User: My target is the bacterial enzyme dTDP-4-dehydrorhamnose 3,5-epimerase.

Target sequence: MIQDVEVREAITHEDERGEIVEMLSQSWGFHPAPVHHVYASMIRPGKVKGWVYHKHQCDRMFSLTGFVKYVLWDMRKDSPTHGLINEIYLTERNRGLLLIPPYVVHAVQNIGLIDAIFINMPTEPYNHESPDKYRVTPESVPYSFDKGPGW

Starting 93-residue minibinder: SEESEEERLKELAKLKAFLAKLKKYKGQLEKKMNAQIAKLIKKVKEAKADGDAEKKLKNYEAQLARAKEWLKDNEDLFEDRIESTEEKIKALQ

Backbone model:
């Protein structure tokens, strides 16, 4: 596991009517930052979003629907896990909250056959005028996505 | 013609690669969900043995049922796509 990357198993309450899932609680001590900003992202089968990293924010990503693969690459030269690649697989029946620290490069692929939705609750307020989001050239990442199961 | 044959062989290779990806990711899904289902079976068994509150036991039982249903639904989707791709391959061979 890349240093400072964490996955916390989701708390789900299920009955005949459906489910309630707890995505984040401050009481868990998962990260001290409150929720400043929340967004949803949808990925069609086989498609990839990334490669990106942040300089200041952590991501707190929660897979809501589908079958997704999160791929993380630790580019932090002073990290004890520098150069490590993590593949983290989550489904809507095996949900978790994923913490991604600054300067960990990441991408997400939908490896299922239905649309996948994830929620992100970053640890910093969003700045529309100067977004804390930096792209990395795919050729510089020692990982390649295949086309997945999508058309 | 030679161009037509070259196009057929390119499409055939593309379909075979896609079929391999379908089988690969179906296997990944099954591996992940079989592990999750095994975990939920254990939680149900422990909740019964410990005499846990009825609401807690029903929660785990419902999660288990939904996990099995979700897995089957997704396996069916993969199988339908695999079959469709195999038919296209057969038609080009």
């Amino acid at each position: 596991m890349i240093q400072d990357v964490e996955v916390r198993e989701a708390i789900t309450h299920e009955d005949e009517r459906g489910e309630i899932v707890e995505m984040l609680s401050q009481s868990w001590g998962f990260h001290p930052a409150p929720v400043h900003h929340v967004y949803a992202s949808m990925i069609r089968p086989g498609k990839v979003k990334g490669w990106v990293y942040h300089k200041h924010q952590c991501d707190r990503m929660f897979s809501l629907t589908g079958f997704v693969k999160y791929v993380l690459w630790d580019m932090r030269k002073d990290s004890p896990t520098h150069g490590l690649i993590n593949e983290i697989y989550l489904t809507e029946r095996n949900r978790g909250l994923l913490l991604i620290p600054p300067y960990v490069v990441h991408a997400v692929q939908n490896i299922g056959l239905i649309d996948a939705i994830f929620i992100n609750m970053p640890t910093e307020p969003y700045n529309h005028e100067s977004p804390d989001k930096y792209r990395v050239t795919p050729e510089s990442v020692p990982y390649s996505f295949d086309k997945g199961p999508g058309w | 013609s030679e161009e037509s044959e070259e196009e057929r062989l390119k499409e055939l290779a593309k379909l075979k690669a896609f079929l391999a990806k379908l089988k690969k990711y179906k296997g990944q899904l099954e591996k992940k969900m079989n592990a999750q289902i095994a975990k939920l079976i254990k939680k149900v068994k422990e909740a019964k043995a410990d005499g846990d509150a009825e609401k807690k036991l029903k929660n785990y039982e419902a999660q288990l049922a939904r996990a099995k249903e979700w897995l089957k639904d997704n396996e069916d989707l993969f199988e339908d796509r695999i079959e469709s791709t195999e038919e296209k391959i057969k038609a080009l061979q």

Where does the binder sit?

Model: Two of its helices cover a site made of strands and loops. The target offers a polar stretch from Glu9 to Asp15, a patch including Phe67, Tyr89 and Thr91 to Asn94, and loops carrying Leu113 and Asp146 to Trp151. Every structure and outcome here is a computed prediction, not a laboratory measurement.

User: What does Arg81Met do in the binder's second helix?

Model: It is predicted to destabilize the complex greatly. Arginine rests against the target's Leu113, whereas the methionine candidate cannot be placed reliably, so its contacts are unknown. The start remains the current lead.

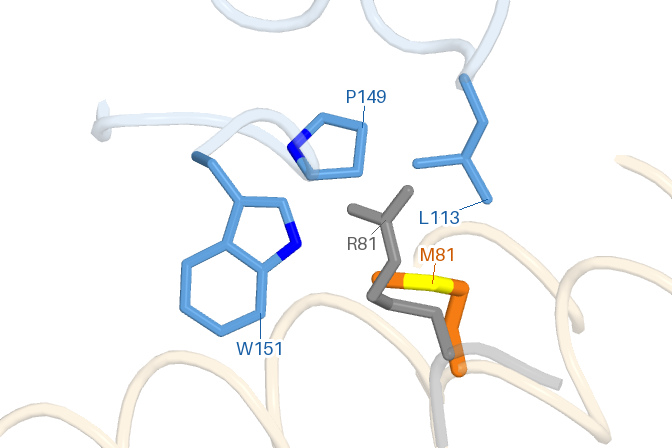
Arg81Met is laid onto the earlier pose near target Leu113, Pro149 and Trp151, with the old side chain gray, the new one orange and target residues blue. The close-ups each come from a single predicted structure, whose polar contacts are dashed; only those that persist from model to model count as bonds in the text.

User: And Gln28Ile, in the first helix?

Model: It comes out ahead in the prediction and becomes the current lead. Both side chains touch the target's Tyr89, but nonpolar isoleucine probably suits that ring better. The binder's Tyr25 also trades target Gly148 and Pro149 for Trp151 and a hydrogen bond to Lys69.

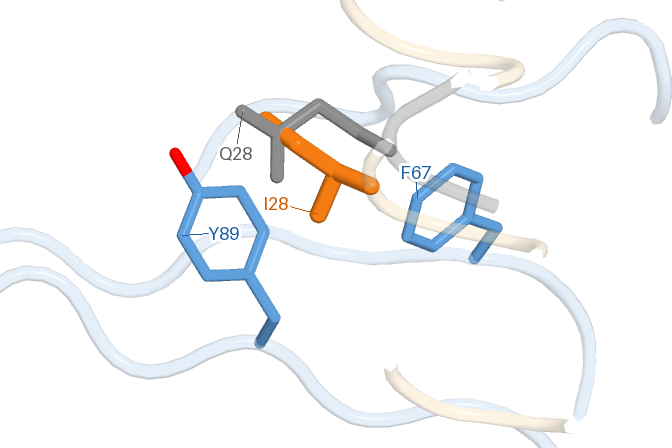
Gln28Ile is shown with target Phe67 and Tyr89.

User: What about Trp70Thr, in the second helix?

Model: It is predicted to be strongly deleterious. Tryptophan spans the target's Thr91, Glu92 and Arg93 and hydrogen-bonds to Glu92. Threonine reaches only Arg93, and a hydrogen bond there apparently cannot replace the broad ring.

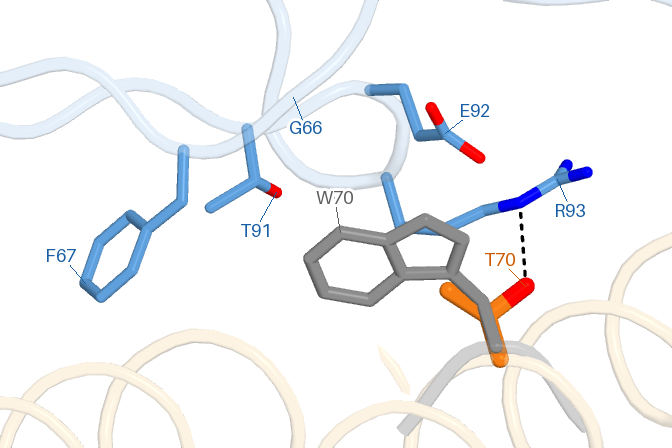
Trp70Thr is shown with target Thr91, Glu92 and Arg93.

User: How does Arg81Tyr fare?

Model: It is predicted to be neutral, so arginine stays. In the current lead, Arg81 touches the target's Leu113 and hydrogen-bonds to its Gly150 backbone. Tyrosine keeps only the Leu113 contact, suggesting that bond is dispensable.

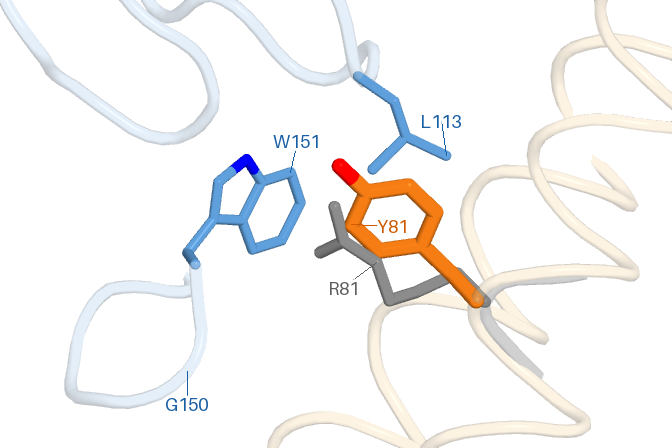
Arg81Tyr is shown with target Leu113, Gly150 and Trp151.

User: And Trp70Lys?

Model: This candidate comes out far behind in the prediction, with no dependable placement on the target. A flexible, charged chain is probably a poor substitute for a ring lying across target Thr91 to Arg93.

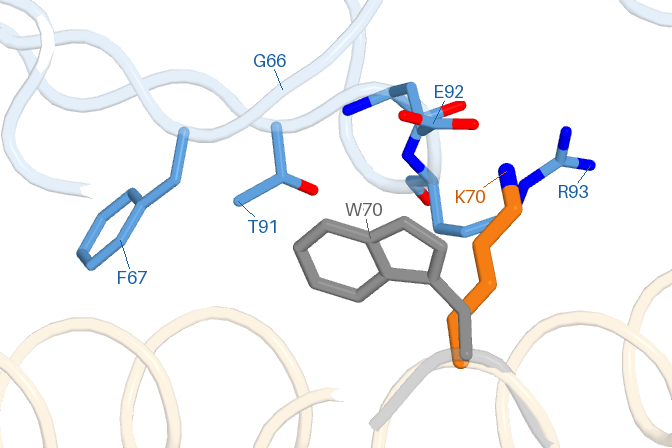
Trp70Lys is laid onto the earlier pose near target Thr91, Glu92 and Arg93.

User: What does Ala67Lys do, in the same helix?

Model: It is predicted to destabilize the complex. Alanine only grazes the target's Arg93, while lysine hydrogen-bonds to that residue's backbone. However, the binder loses a salt bridge to target Glu9 and contacts with Thr12, which may outweigh the gain.

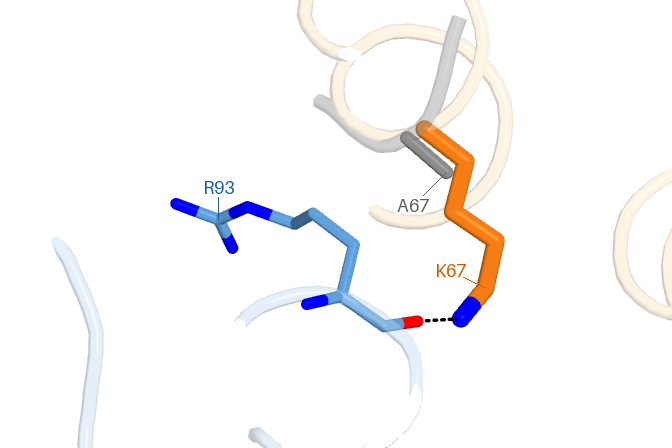
Ala67Lys is shown with target Arg93.

User: How about Phe18Glu, in the first helix?

Model: It comes out level in the prediction and is not kept. Phenylalanine lies against the target's Gly150 and Trp151, whereas glutamate meets Pro149. The binder's Leu22 picks up target Trp151, perhaps compensating.

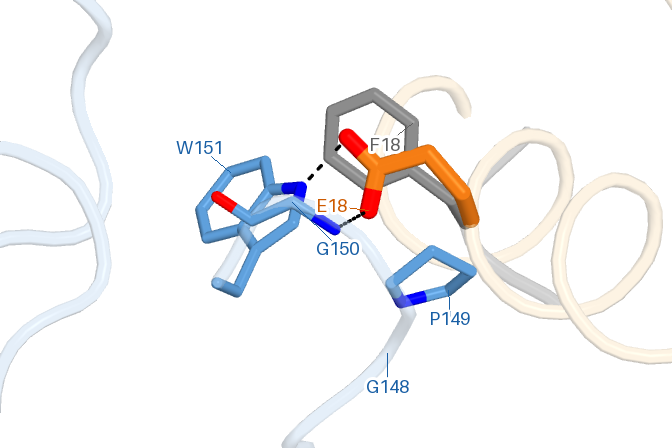
Phe18Glu is shown with target Pro149, Gly150 and Trp151.

User: And Leu29Val, further along that helix?

Model: This mutation is predicted to be neutral, and leucine stays. Both side chains contact the target's Phe67, so a smaller hydrophobic group seems sufficient.

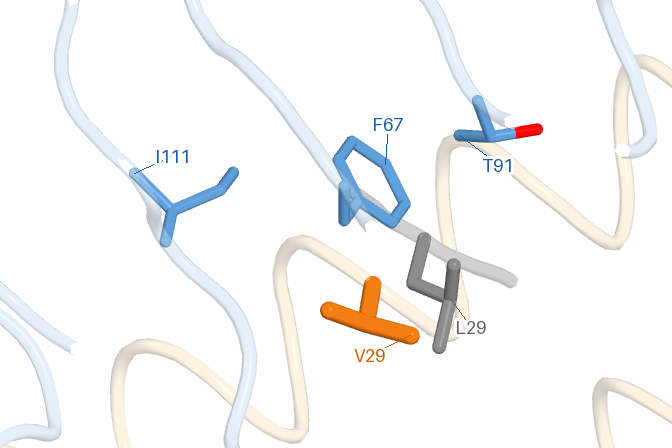
Leu29Val is shown with target Phe67, Thr91 and Ile111.

User: What happens with Arg66Ile, in the second helix?

Model: It is predicted to destabilize the complex severely. Arginine lies along the target's Glu14 and forms a salt bridge with it. Isoleucine touches target Arg93 instead, and losing the charge pair is a plausible cause.

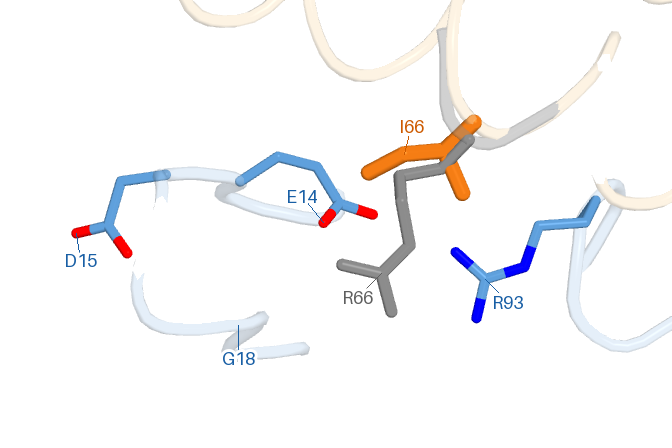
Arg66Ile is shown with target Glu14, Asp15 and Arg93.

User: And Arg81Ile?

Model: It is predicted to be strongly deleterious. No trustworthy pose shows what becomes of arginine's contacts with target Leu113 and Gly150. Since tyrosine is tolerated while methionine and isoleucine are not, the position may need a long side chain with a flat group and a polar tip.

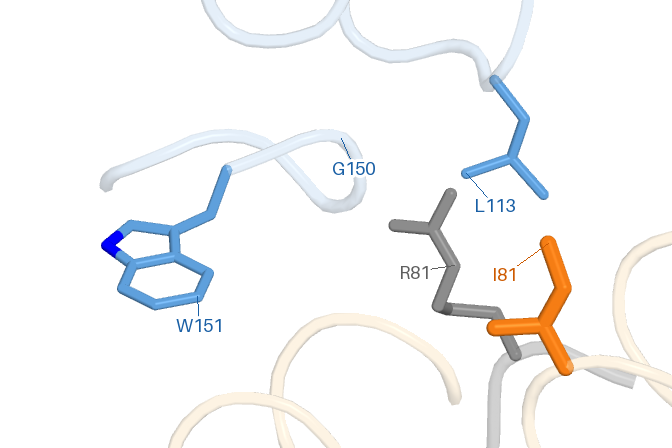
Arg81Ile is shown with target Leu113, Gly150 and Trp151.

User: What about Arg66Ala?

Model: It comes out far behind in the prediction. Alanine scarcely reaches the target's Glu14 or Arg93. Like isoleucine, it lacks arginine's length and positive charge, and either could matter.

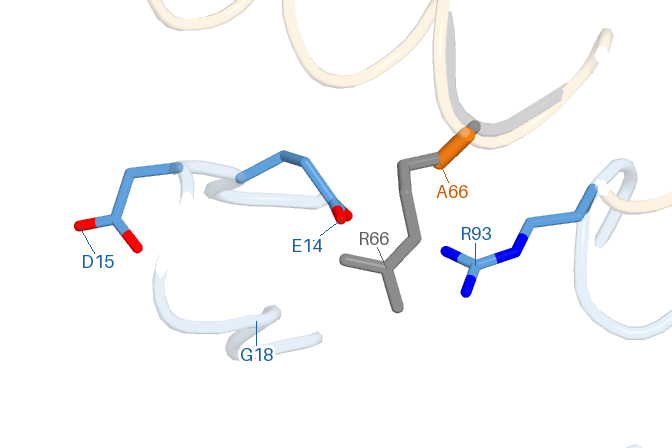
Arg66Ala is shown with target Glu14, Asp15 and Arg93.

User: How does Asn59Arg fare, earlier in that helix?

Model: It is predicted to be deleterious. Asparagine hydrogen-bonds to the target's backbone at Thr12 and Glu14, while arginine merely leans on His13. The short amide seems better matched to this exposed stretch of strand.

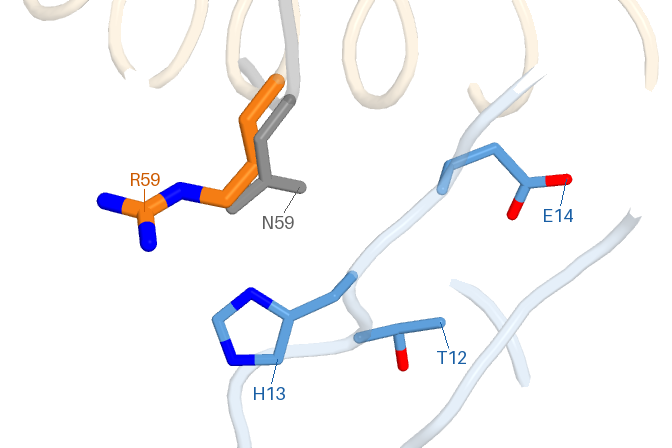
Asn59Arg is shown with target Thr12, His13 and Glu14.

User: And Leu22Arg, in the first helix?

Model: This candidate comes out behind in the prediction. Leucine brushes the target's Leu113, whereas arginine contacts Pro149 and hydrogen-bonds to its backbone. Neighboring binder residues both gain and lose contacts with that loop, so the cause is unclear.

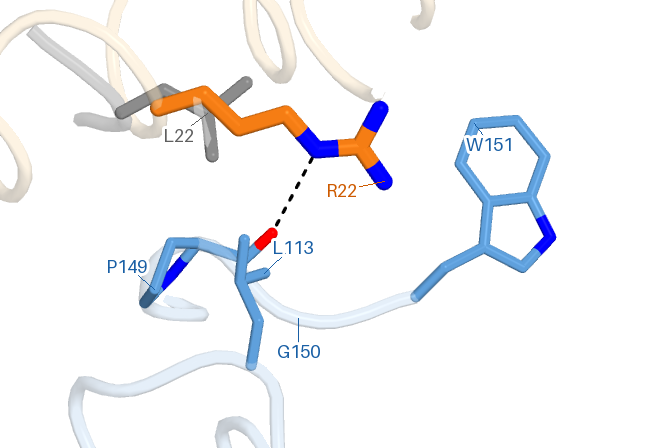
Leu22Arg is shown with target Leu113, Pro149 and Trp151.

User: What does Lys14Glu do, in the same binder helix?

Model: It is predicted to stabilize the complex, and it joins Gln28Ile in the current lead. Both side chains touch the target's Pro149 and nothing else shifts, so the contacts do not explain the gain. The reversed charge might contribute at longer range.

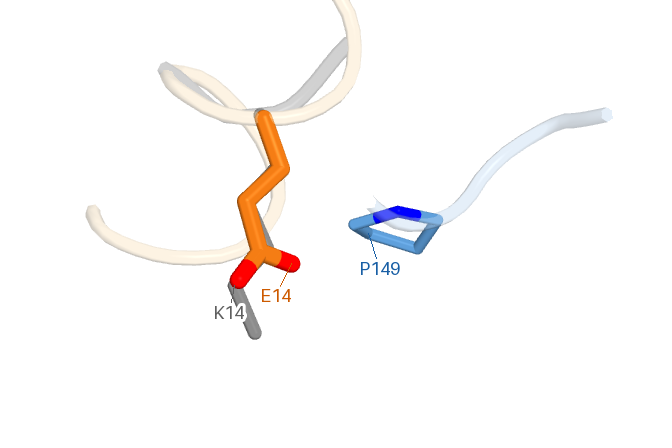
Lys14Glu is shown with target Pro149.

User: How about Ala62Thr, in the second helix?

Model: It is predicted to be neutral and is not carried forward. Threonine keeps alanine's contact with the target's Glu14 and adds Asp15. Meanwhile, the binder's Arg66 swaps its packing for hydrogen bonds to the target backbone at Asp15 and Gly18, possibly an even trade.

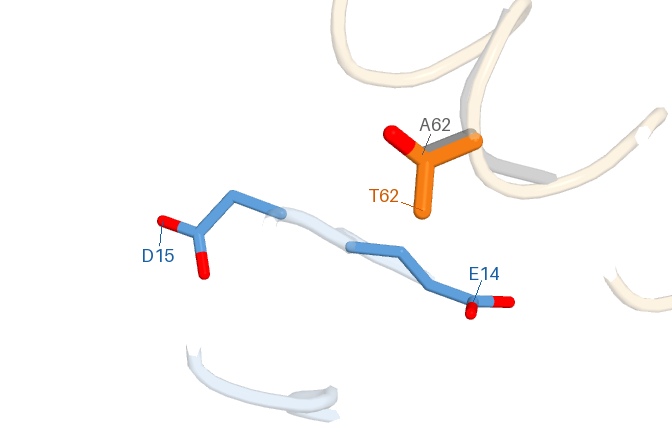
Ala62Thr is shown with target Glu14 and Asp15.

User: And Lys32His, in the first helix?

Model: The prediction puts it about even with the current lead, so lysine stays. Either residue rests on the target's Tyr89, suggesting that a full positive charge is unnecessary here.

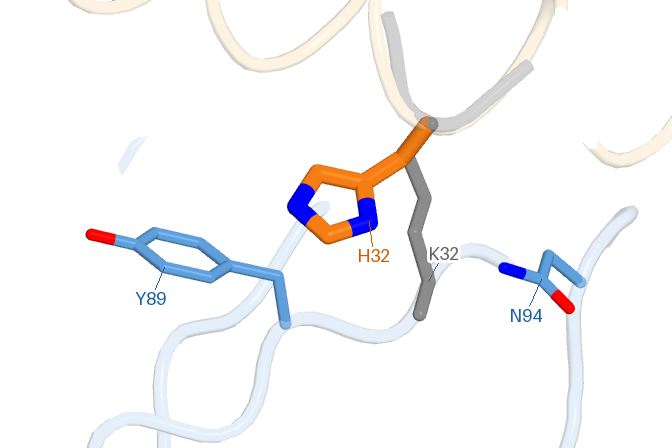
Lys32His is shown with target Tyr89 and Asn94.

User: What happens with Ile28Lys?

Model: It is predicted to be strongly deleterious. Lysine still meets the target's Tyr89, but puts a charge where nonpolar isoleucine also outperforms glutamine. That fits a hydrophobic preference, although lost contacts with target Thr12 and Arg93 elsewhere may contribute.

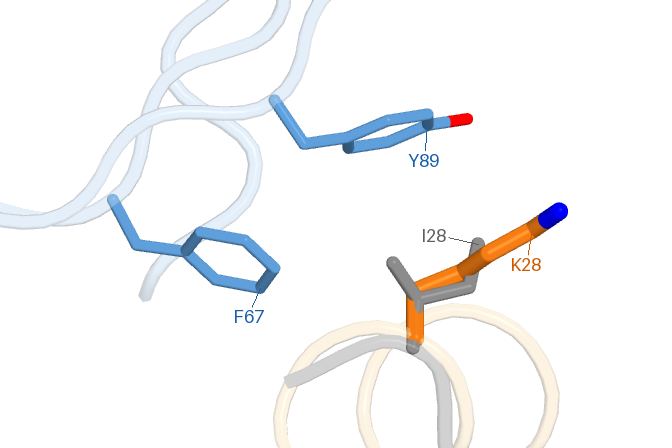
Ile28Lys is shown with target Phe67 and Tyr89.

User: And Trp70Leu?

Model: It is predicted to destabilize the complex greatly. Leucine retains the target's Arg93 but loses Thr91 and Glu92, including the hydrogen bond. With threonine and lysine also far behind, tryptophan's breadth and ring NH seem to matter beyond hydrophobicity alone.

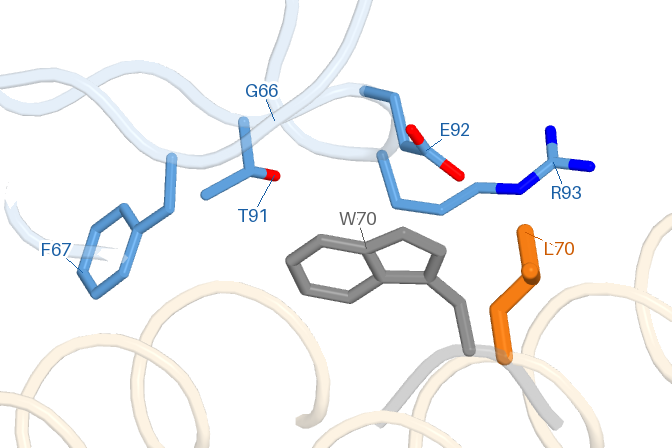
Trp70Leu is shown with target Thr91, Glu92 and Arg93.

User: Which candidate ranks highest overall?

Model: The one carrying Gln28Ile and Lys14Glu, which comes out far ahead of the start in the prediction and has a confidently modelled interface.

Its sequence: SEESEEERLKELAELKAFLAKLKKYKGILEKKMNAQIAKLIKKVKEAKADGDAEKKLKNYEAQLARAKEWLKDNEDLFEDRIESTEEKIKALQ

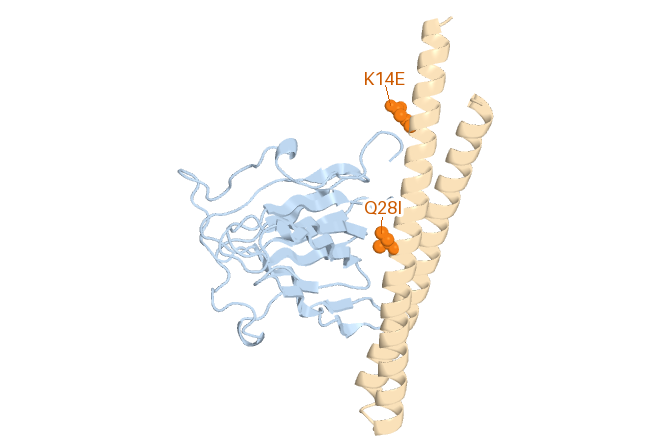
The whole final complex is shown with the target pale blue, the binder pale orange and the side chains from Lys14Glu and Gln28Ile as orange spheres.

User: What does this target want from a binder?

Model: On the binder's second helix, the predictions favor tryptophan at 70 across target Thr91 to Arg93, a long, positive arginine at 66 beside target Glu14, and a short amide at 59 bonding to the target's backbone. Position 81, against target Leu113, accepts arginine or tyrosine.

On the first helix, they favor nonpolar isoleucine at 28 against target Tyr89, and glutamate over lysine at 14 near target Pro149. Binder positions 18, 29 and 32, like 62 on the second helix, each tolerate the one alternative tried.

The predictions argue against shrinking the binder's Trp70 or Arg66, putting methionine or isoleucine at 81, or introducing long, positive side chains at 22, 28, 59 or 67. A new hydrogen bond alone is a poor guide, since candidates that form one at 22 or 67 still come out behind.